# Shaping a nanobody against very short patch repair endonuclease

A phenylalanine sits on a helix of the very short patch repair endonuclease from Pseudomonadota, among alanines, leucines and charged side chains, with a loop alongside. This patch is the site for our binder, a 123-residue nanobody. Every structure and effect below comes from a computer model, so each is plausible but untested by experiment.

Target sequence: MTDVHSKPVRRKNMKAVRAKNTKPELLVRKLLHGAGYRYRLHVKNLPGTPDIVLPKYKVVIFVHGCFWHMHDCALFRLPATRTDWWRQKLTENRLRSEAAEDFLRELGWRVVIVWECSLKGQAKLEPGDVLDKFTSWLSGSTSFLEIPESKFSSLI

Starting nanobody: QVQLVETGGGLVQAGGSLRLSCAASGSTSLIDYMGWFRQAPGKEREFVATISWSDGRTYYADSVKGRFTISRDNGKNMVYLQMHSLKPEDTAIYYCAALARRGPGSTGFEWYWGQGTQVTVSS

The predicted pose of the binder on its target:
């Protein structure tokens, strides 16, 4: 029966949906607060419900979990069980997030992605380096930033 | 590919109402957002309203909140913009727009645009 098969998946999906105020999010907030930035949290009237919004600069920040968004990094590995189901689920989530990000840019917002792997794990950056990358980018004019920088961006 | 066809534009006096319609055809299952932008003469195209295909949430420009309502027709891939309390500042070409994935599982998105329909609000 579908009920037994779906129960563990529903609990995991519910935890993913309720993944607000994560440890990476709290770290980014602390960095911004310590640098004197004013921000608002989880604004629902914007596409994708950005984790952090800096209205003064028209900037939104998403603090993305690397598993849930299929980030090409050491923190993501496709599950070995029900692999096709997970691939479809995670792919849909990634695409929905990217659509919201593109829409926000069309609305004139500058979009920042801070990946979980920049904040924890073997490849983490020093918190000051994360803040420096953000602050340096903020002074420029481009509309999109990833921390760490995308592999495809560096190949171009 | 997504094709968009608008109807419902016209001339209306200030304080009046109009309803715009947009029909989507083609790869409509790949749409993530659909709605309306507008462009007045000599100005850049600006956002008006959209509706999210996945959860039905609506988004409005501040200049139209409370006066315009976007809605969706389930099963017909139709989007409507009900405009009330129209002002001369609302005069513009209104474009239906959709943000859609290029294909199933694709990482690429594209904005698709209709031909536009003129809305003119006389004082």
């Amino acid at each position: 029966m579908t009920d037994v098969h779906s129960k563990p998946v529903r609990r995991k999906n519910m935890k993913a949906v309720r993944a607000k105020n994560t440890k990476p999010e709290l770290l980014v907030r602390k960095l911004l607060h310590g640098a004197g930035y004013r921000y608002r949290l989880h604004v629902k009237n914007l596409p994708g419900t950005p984790d952090i919004v800096l209205p003064k600069y028209k900037v939104v920040i998403f603090v993305h979990g690397c598993f849930w968004h299929m980030h090409d990094c050491a923190l993501f590995r496709l599950p070995a069980t029900r692999t096709d189901w997970w691939r479809q689920k995670l792919t849909e989530n990634r695409l929905r997030s990217e659509a919201a990000e593109d829409f926000l840019r069309e609305l004139g917002w500058r979009v920042v992605i801070v990946w979980e792997c920049s904040l924890k794990g073997q490849a983490k950056l020093e918190p000051g380096d994360v803040l420096d990358k953000f602050t340096s980018w903020l002074s420029g004019s481009t509309s999109f930033l990833e921390i760490p920088e995308s592999k495809f961006s560096s190949l171009i | 590919q997504v094709q968009l066809v608008e109807t419902g534009g016209g001339l209306v006096q200030a304080g009046g109402s109009l309803r715009l319609s947009c029909a989507a055809s083609g790869s409509t299952s790949l749409i993530d957002y659909m709605g309306w932008f507008r462009q007045a003469p000599g100005k850049e195209r600006e956002f008006v309203a959209t509706i999210s295909w996945s959860d039905g949430r609506t988004y409005y420009a501040d200049s139209v909140k409370g006066r315009f309502t976007i809605s969706r027709d389930n099963g017909k891939n139709m989007v409507y913009l009900q405009m009330h309390s129209l002002k001369p500042e609302d005069t513009a070409i209104y474009y239906c727009a959709a943000l859609a994935r290029r294909g199933p599982g694709s990482t690429g998105f594209e904005w698709y645009w209709g031909q536009g329909t003129q809305v003119t609000v006389s004082s």

Residues are numbered sequentially along each chain, without an antibody numbering scheme. Each mutant is built on the best design so far, initially the starting nanobody, and compared with it.

## L99→I

In CDR3, the binder's L99 rests against the target's A99. What happens when it becomes its isomer, isoleucine?

Result: The mutant is expected to be a much weaker binder, and the model cannot place it reliably on the target. Isoleucine branches closer to the backbone, which may fit this spot poorly.

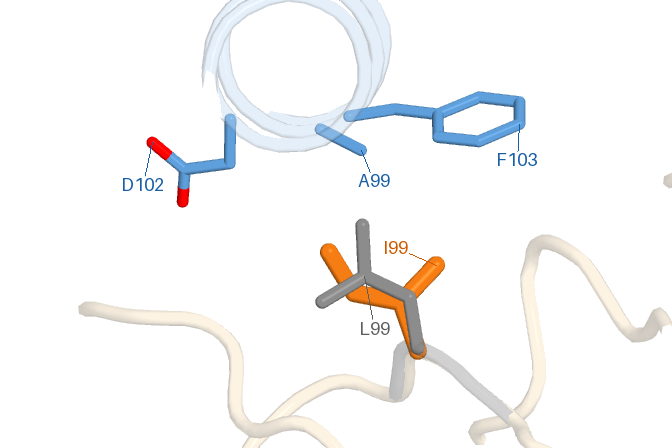
L99→I is overlaid on the earlier design's pose near target A99, D102 and F103, with the old side chain gray, the new one orange and the target's residues blue. These views use one predicted model apiece and draw its polar contacts as dashes; the text counts only contacts that most of the models share.

## D32→L and R57→S

The binder's D32, in CDR1, touches target A99, while R57, in CDR2, hydrogen-bonds to target T49. How does the design fare with leucine and serine in place of these charges?

Result: It comes out far behind in the prediction. No dependable binding arrangement emerges, and this mutant alone cannot tell us which change is responsible.

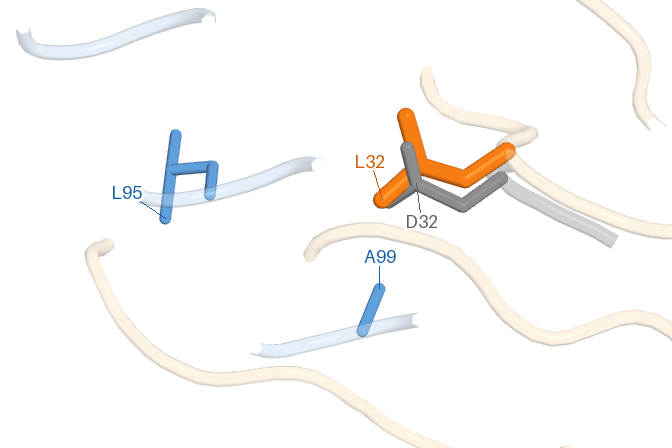
D32→L is shown beside target L95 and A99.

## W111→R

The binder's W111, in CDR3, lies against target F103 and E106. What does arginine do next to that aromatic ring and acid?

Result: The change is predicted to be strongly deleterious, leaving the docking uncertain. Arginine could in principle pair with glutamate, but probably cannot replace tryptophan's broad, flat packing surface.

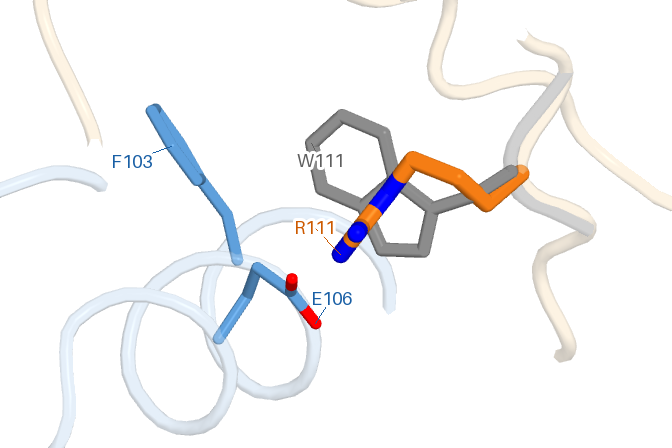
W111→R is laid onto the earlier design's pose near target F103 and E106.

## Y59→L and L99→D

The binder's Y59, in CDR2, covers the target's loop at N45, L46 and P47, and its L99 meets target A99. What follows from putting leucine at the first position and aspartate at the second?

Result: The pair is expected to hurt greatly, and the model finds no convincing placement. Losing the ring could matter, as could bringing an acid near the target's D102, but the effects cannot be separated.

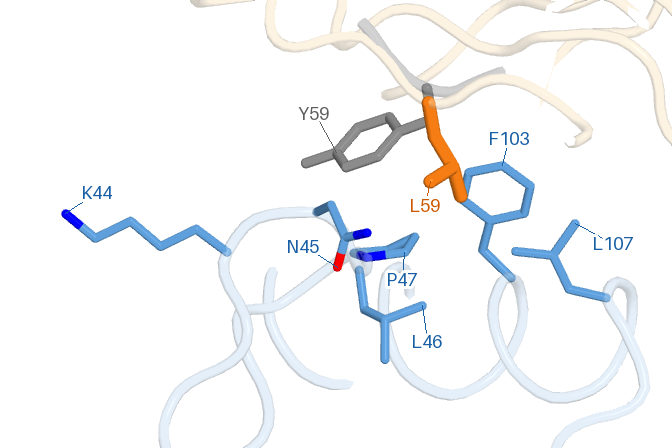
Y59→L is overlaid on the earlier pose with target K44 to P47, F103 and L107.

## S54→R and F109→T

The binder's S54, in CDR2, touches target R96, and F109, in CDR3, spans target L95, E98 and A99. How do a larger residue at 54 and a smaller one at 109 work together?

Result: This mutant is expected to be a weaker binder. Its position on the target is unresolved, so repulsion between arginines and lost aromatic packing are only possible explanations.

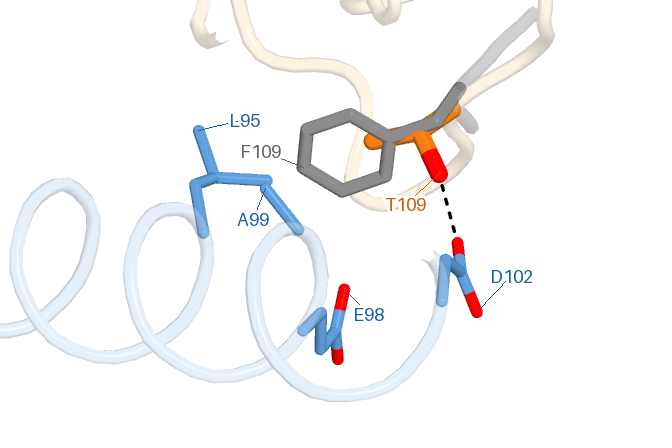
F109→T appears with target L95, E98, A99 and D102.

## R57→S

The binder's R57 hydrogen-bonds to target T49. What does serine do here when D32 is left alone?

Result: The mutant comes out ahead in the prediction and becomes the best design so far. S57 makes no lasting contact, but the binder's framework F37 gains packing on target F103 and L107, and its L99 reaches target D102. Removing the long arginine may let the nanobody settle against the helix. This also casts suspicion on D32→L in the earlier pair.

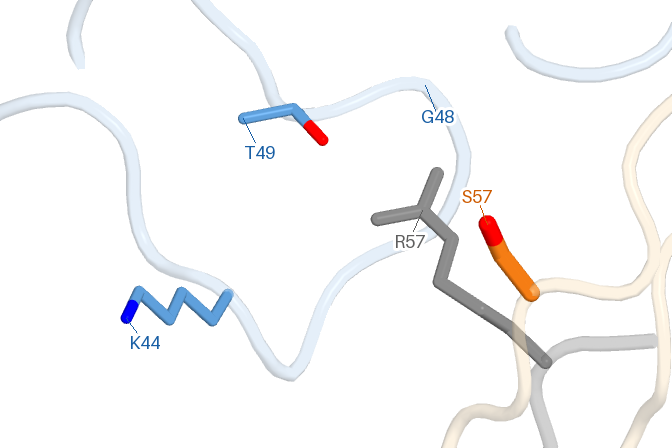
R57→S is shown near target K44, G48 and T49.

## Y59→R

The binder's Y59 still lies across target N45, L46 and P47. How does arginine compare with tyrosine on this loop?

Result: The prediction puts it far behind, with no trustworthy docking. A flexible, charged chain is probably a poor substitute for a ring against leucine and proline, and the target's nearby K44 may repel it.

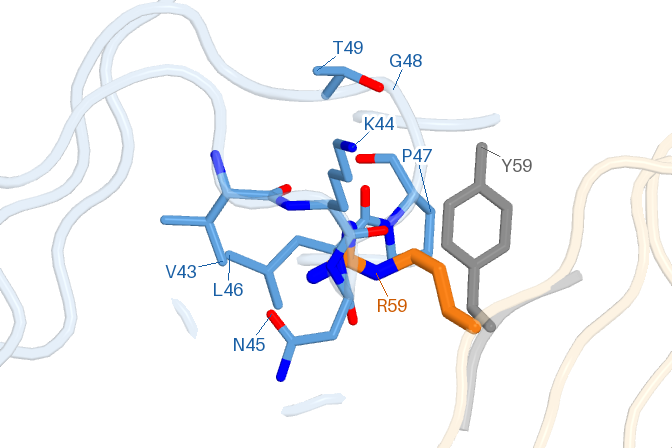
Y59→R is laid onto the earlier pose beside the target stretch from V43 to T49.

## F109→L

The binder's F109 contacts target L95, E98 and A99. What is the effect of leucine, which is hydrophobic but has no ring?

Result: The change is expected to hurt. L109 keeps target E98 and A99 and touches D102, but lets go of L95. The binder's F37 also loses target F103 and L107, and a salt bridge from binder R101 to target E92 disappears. The smaller side chain may support the surrounding interface less well.

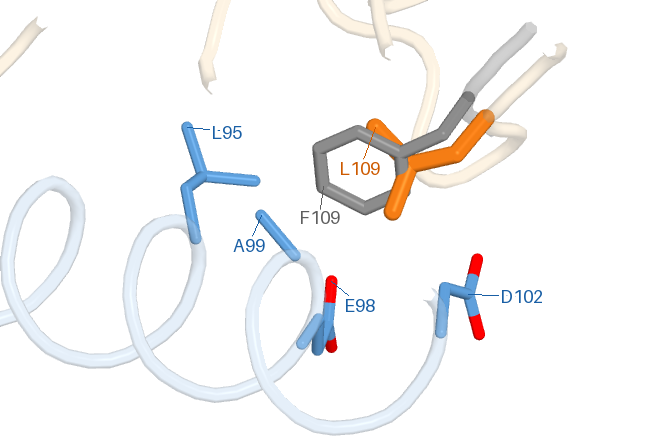
F109→L is drawn against target L95, E98, A99 and D102.

## G108→R and F109→L

The binder's G108 has no consistent contact with the target, while its neighbor F109 meets target L95, E98 and A99. What happens when arginine at 108 accompanies leucine at 109?

Result: The combination is predicted to be strongly deleterious, and the model settles on no clear arrangement. The setback exceeds that of F109→L alone, perhaps because CDR3 relies on glycine's flexibility or has no room for arginine.

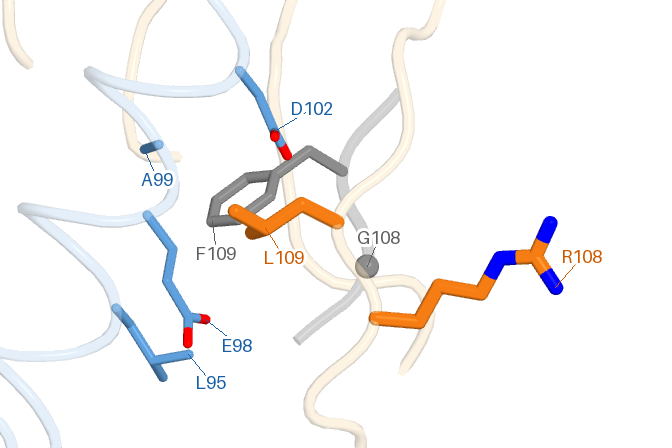
G108→R and F109→L are shown with target L95, E98, A99 and D102.

## L99→Q and S106→A

The binder's L99 now touches target A99, D102 and F103, while its S106, also in CDR3, only grazes target L95. What comes of making the first polar and the second nonpolar?

Result: This mutant is expected to be a much stronger binder, and both changes are carried forward. Binder Q99 still rests on target A99 and hydrogen-bonds both to that residue's backbone and to target D102. The binder's W111 also gains a hydrogen bond to D102, and F109 packs against it, although F37 loses target F103. Binder A106 remains at the fringe. The new polar network looks the likelier cause, though two changes arrived together.

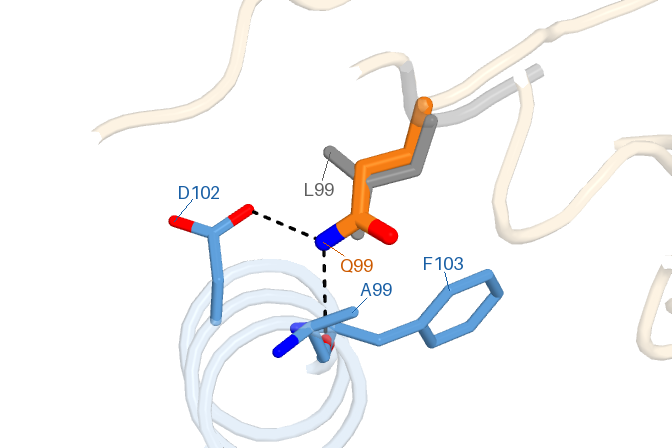
L99→Q is shown among target A99, D102 and F103.

## Q99→L

The binder's Q99 hydrogen-bonds to target A99 and D102. What happens if leucine returns while binder A106 stays?

Result: The reversal comes out far behind in the prediction, which isolates glutamine's contribution. Leucine touches target A99, D102 and F103, and binder F37 regains F103, but glutamine's hydrogen bonds vanish along with the one from binder W111 to D102. A neutral amide probably suits this spot because it satisfies polar groups that leucine merely covers.

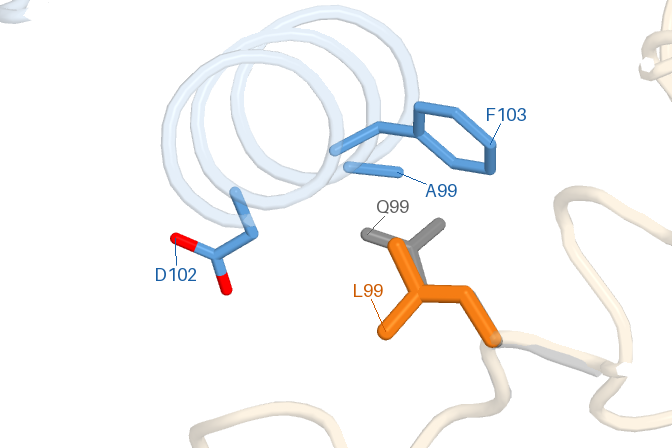
Q99→L is shown among target A99, D102 and F103.

## A106→I

The binder's A106 just brushes target L95. Does the bulk of isoleucine make a difference?

Result: The change is predicted to be neutral, so alanine stays. Isoleucine makes the same glancing contact, suggesting that this position lies too far out for size to matter much.

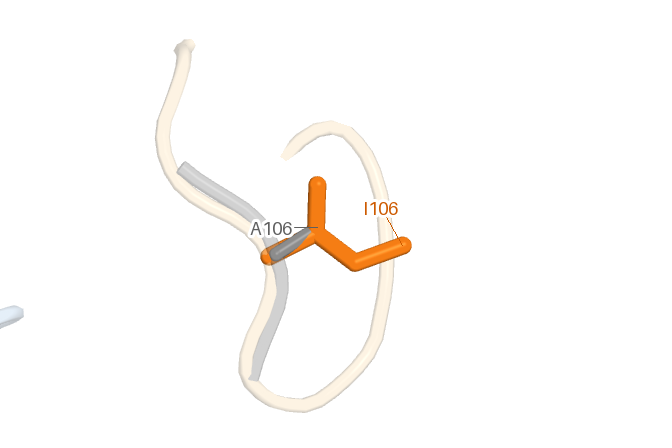
A106→I is shown with no target residue close enough to draw.

## Y59→H and R101→H

The binder's Y59 covers target N45 to P47, and R101, in CDR3, touches target L95 and forms a salt bridge with E92. How does histidine serve at both positions?

Result: The mutant comes out about level in the prediction and is not kept. Binder H59 lies on target L46 and P47 and hydrogen-bonds to the backbone of N45. Binder H101 keeps target L95 without the salt bridge, and F109 picks up L95. A different ring seems acceptable at 59, although a gain at one position could mask a loss at the other.

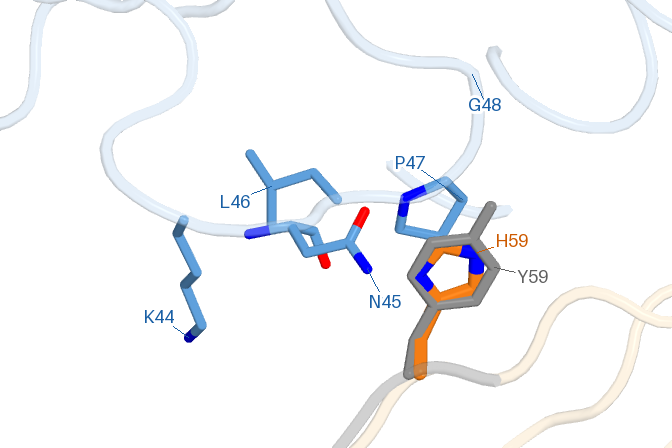
Y59→H appears beside the target loop from K44 to G48.

## F109→Y

In the best design so far, binder F109 rests on target E98, A99 and D102. What does a hydroxyl on its ring do?

Result: Tyrosine is expected to hurt. It keeps those contacts and adds hydrogen bonds to the backbone of target L95 and A99, so the contacts do not explain the outcome. Burying a hydroxyl against the helix may cost more than those bonds return.

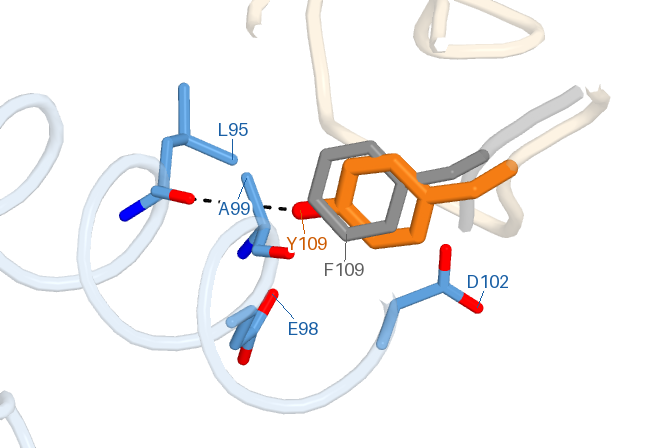
F109→Y is drawn with target L95, E98, A99 and D102.

## D32→Y

The binder's D32 touches only target A99. How does a large aromatic side chain fare in its place?

Result: The change is predicted to be beneficial and joins the best design so far. Binder Y32 stretches along target L95, R96 and A99 and hydrogen-bonds to E92, although binder Y33 loses target P47 and F37 loses target L107. Tyrosine's reach and polar tip probably matter, since leucine, tried here in an unfavorable pair, offers neither.

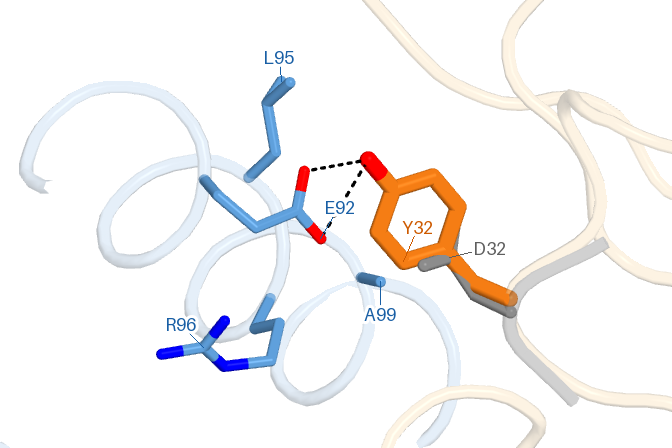
D32→Y is shown along target E92, L95, R96 and A99.

## Y33→Q

Next door in CDR1, the binder's Y33 covers target A99, A100 and F103. What does glutamine make of this position?

Result: The mutant is expected to be a weaker binder. Q33 retains only target F103, and binder Y32 and S54 both lose target R96. The two alanines likely offer a flat, nonpolar surface better matched by a ring than an amide.

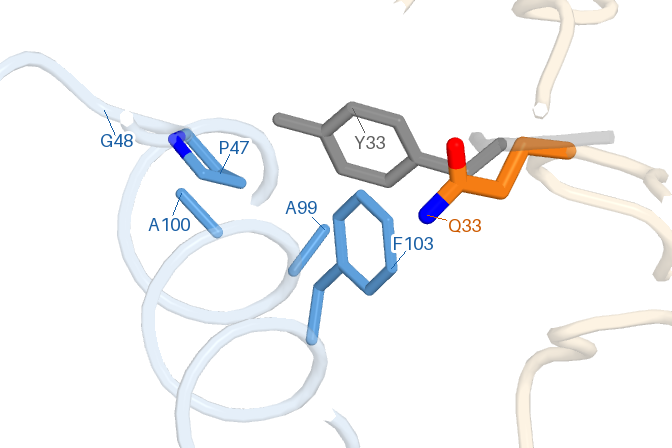
Y33→Q appears with target P47, G48, A99, A100 and F103.

## F109→A

The binder's F109 now spans target L95, E98, A99 and D102. What is the effect of trimming it to alanine?

Result: This design falls behind in the prediction. A109 scarcely reaches target D102, and binder S54 loses target R96, although Y33 regains target P47. Together with leucine and tyrosine, this suggests that the spot suits a large, wholly nonpolar ring.

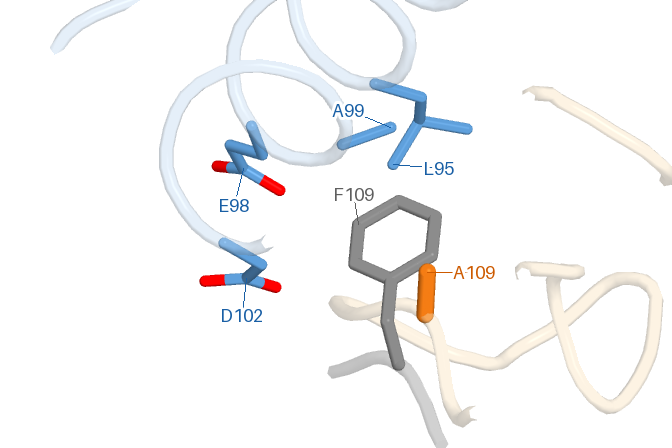
F109→A is shown beside target L95, E98, A99 and D102.

## The best design and what the target favors

The best design overall carries D32→Y, R57→S, L99→Q and S106→A. It is expected to be a much stronger binder than the starting nanobody, and the model is confident of its interface.

Final nanobody: QVQLVETGGGLVQAGGSLRLSCAASGSTSLIYYMGWFRQAPGKEREFVATISWSDGSTYYADSVKGRFTISRDNGKNMVYLQMHSLKPEDTAIYYCAAQARRGPGATGFEWYWGQGTQVTVSS

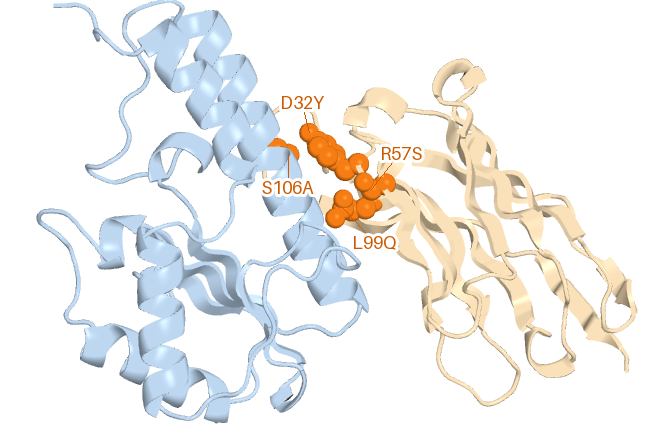
The whole final complex has the target in pale blue, the binder in pale orange and the side chains that differ from the start as orange spheres.

The predictions favor a binder that lines the target's helix with aromatic rings and gives its acids neutral hydrogen-bond partners. Binder Y33, F47, T50 and W111 surround target F103, while Q99 and W111 bond to target D102. Tyrosine at binder position 32 reaches target E92, phenylalanine at 109 covers the helix from L95 to D102, and a ring at 59, tyrosine or possibly histidine, covers the target's loop. Small serine is preferred to arginine at binder position 57, and 106 accepts alanine or isoleucine alike.

The predictions argue against leucine or isoleucine at binder position 99, glutamine at 33, and either shrinking F109 or giving it a hydroxyl. They also disfavor arginine at 59 and 111, and probably at 108. Extra hydrogen bonds appear to help this interface only where the side chain that brings them also fits.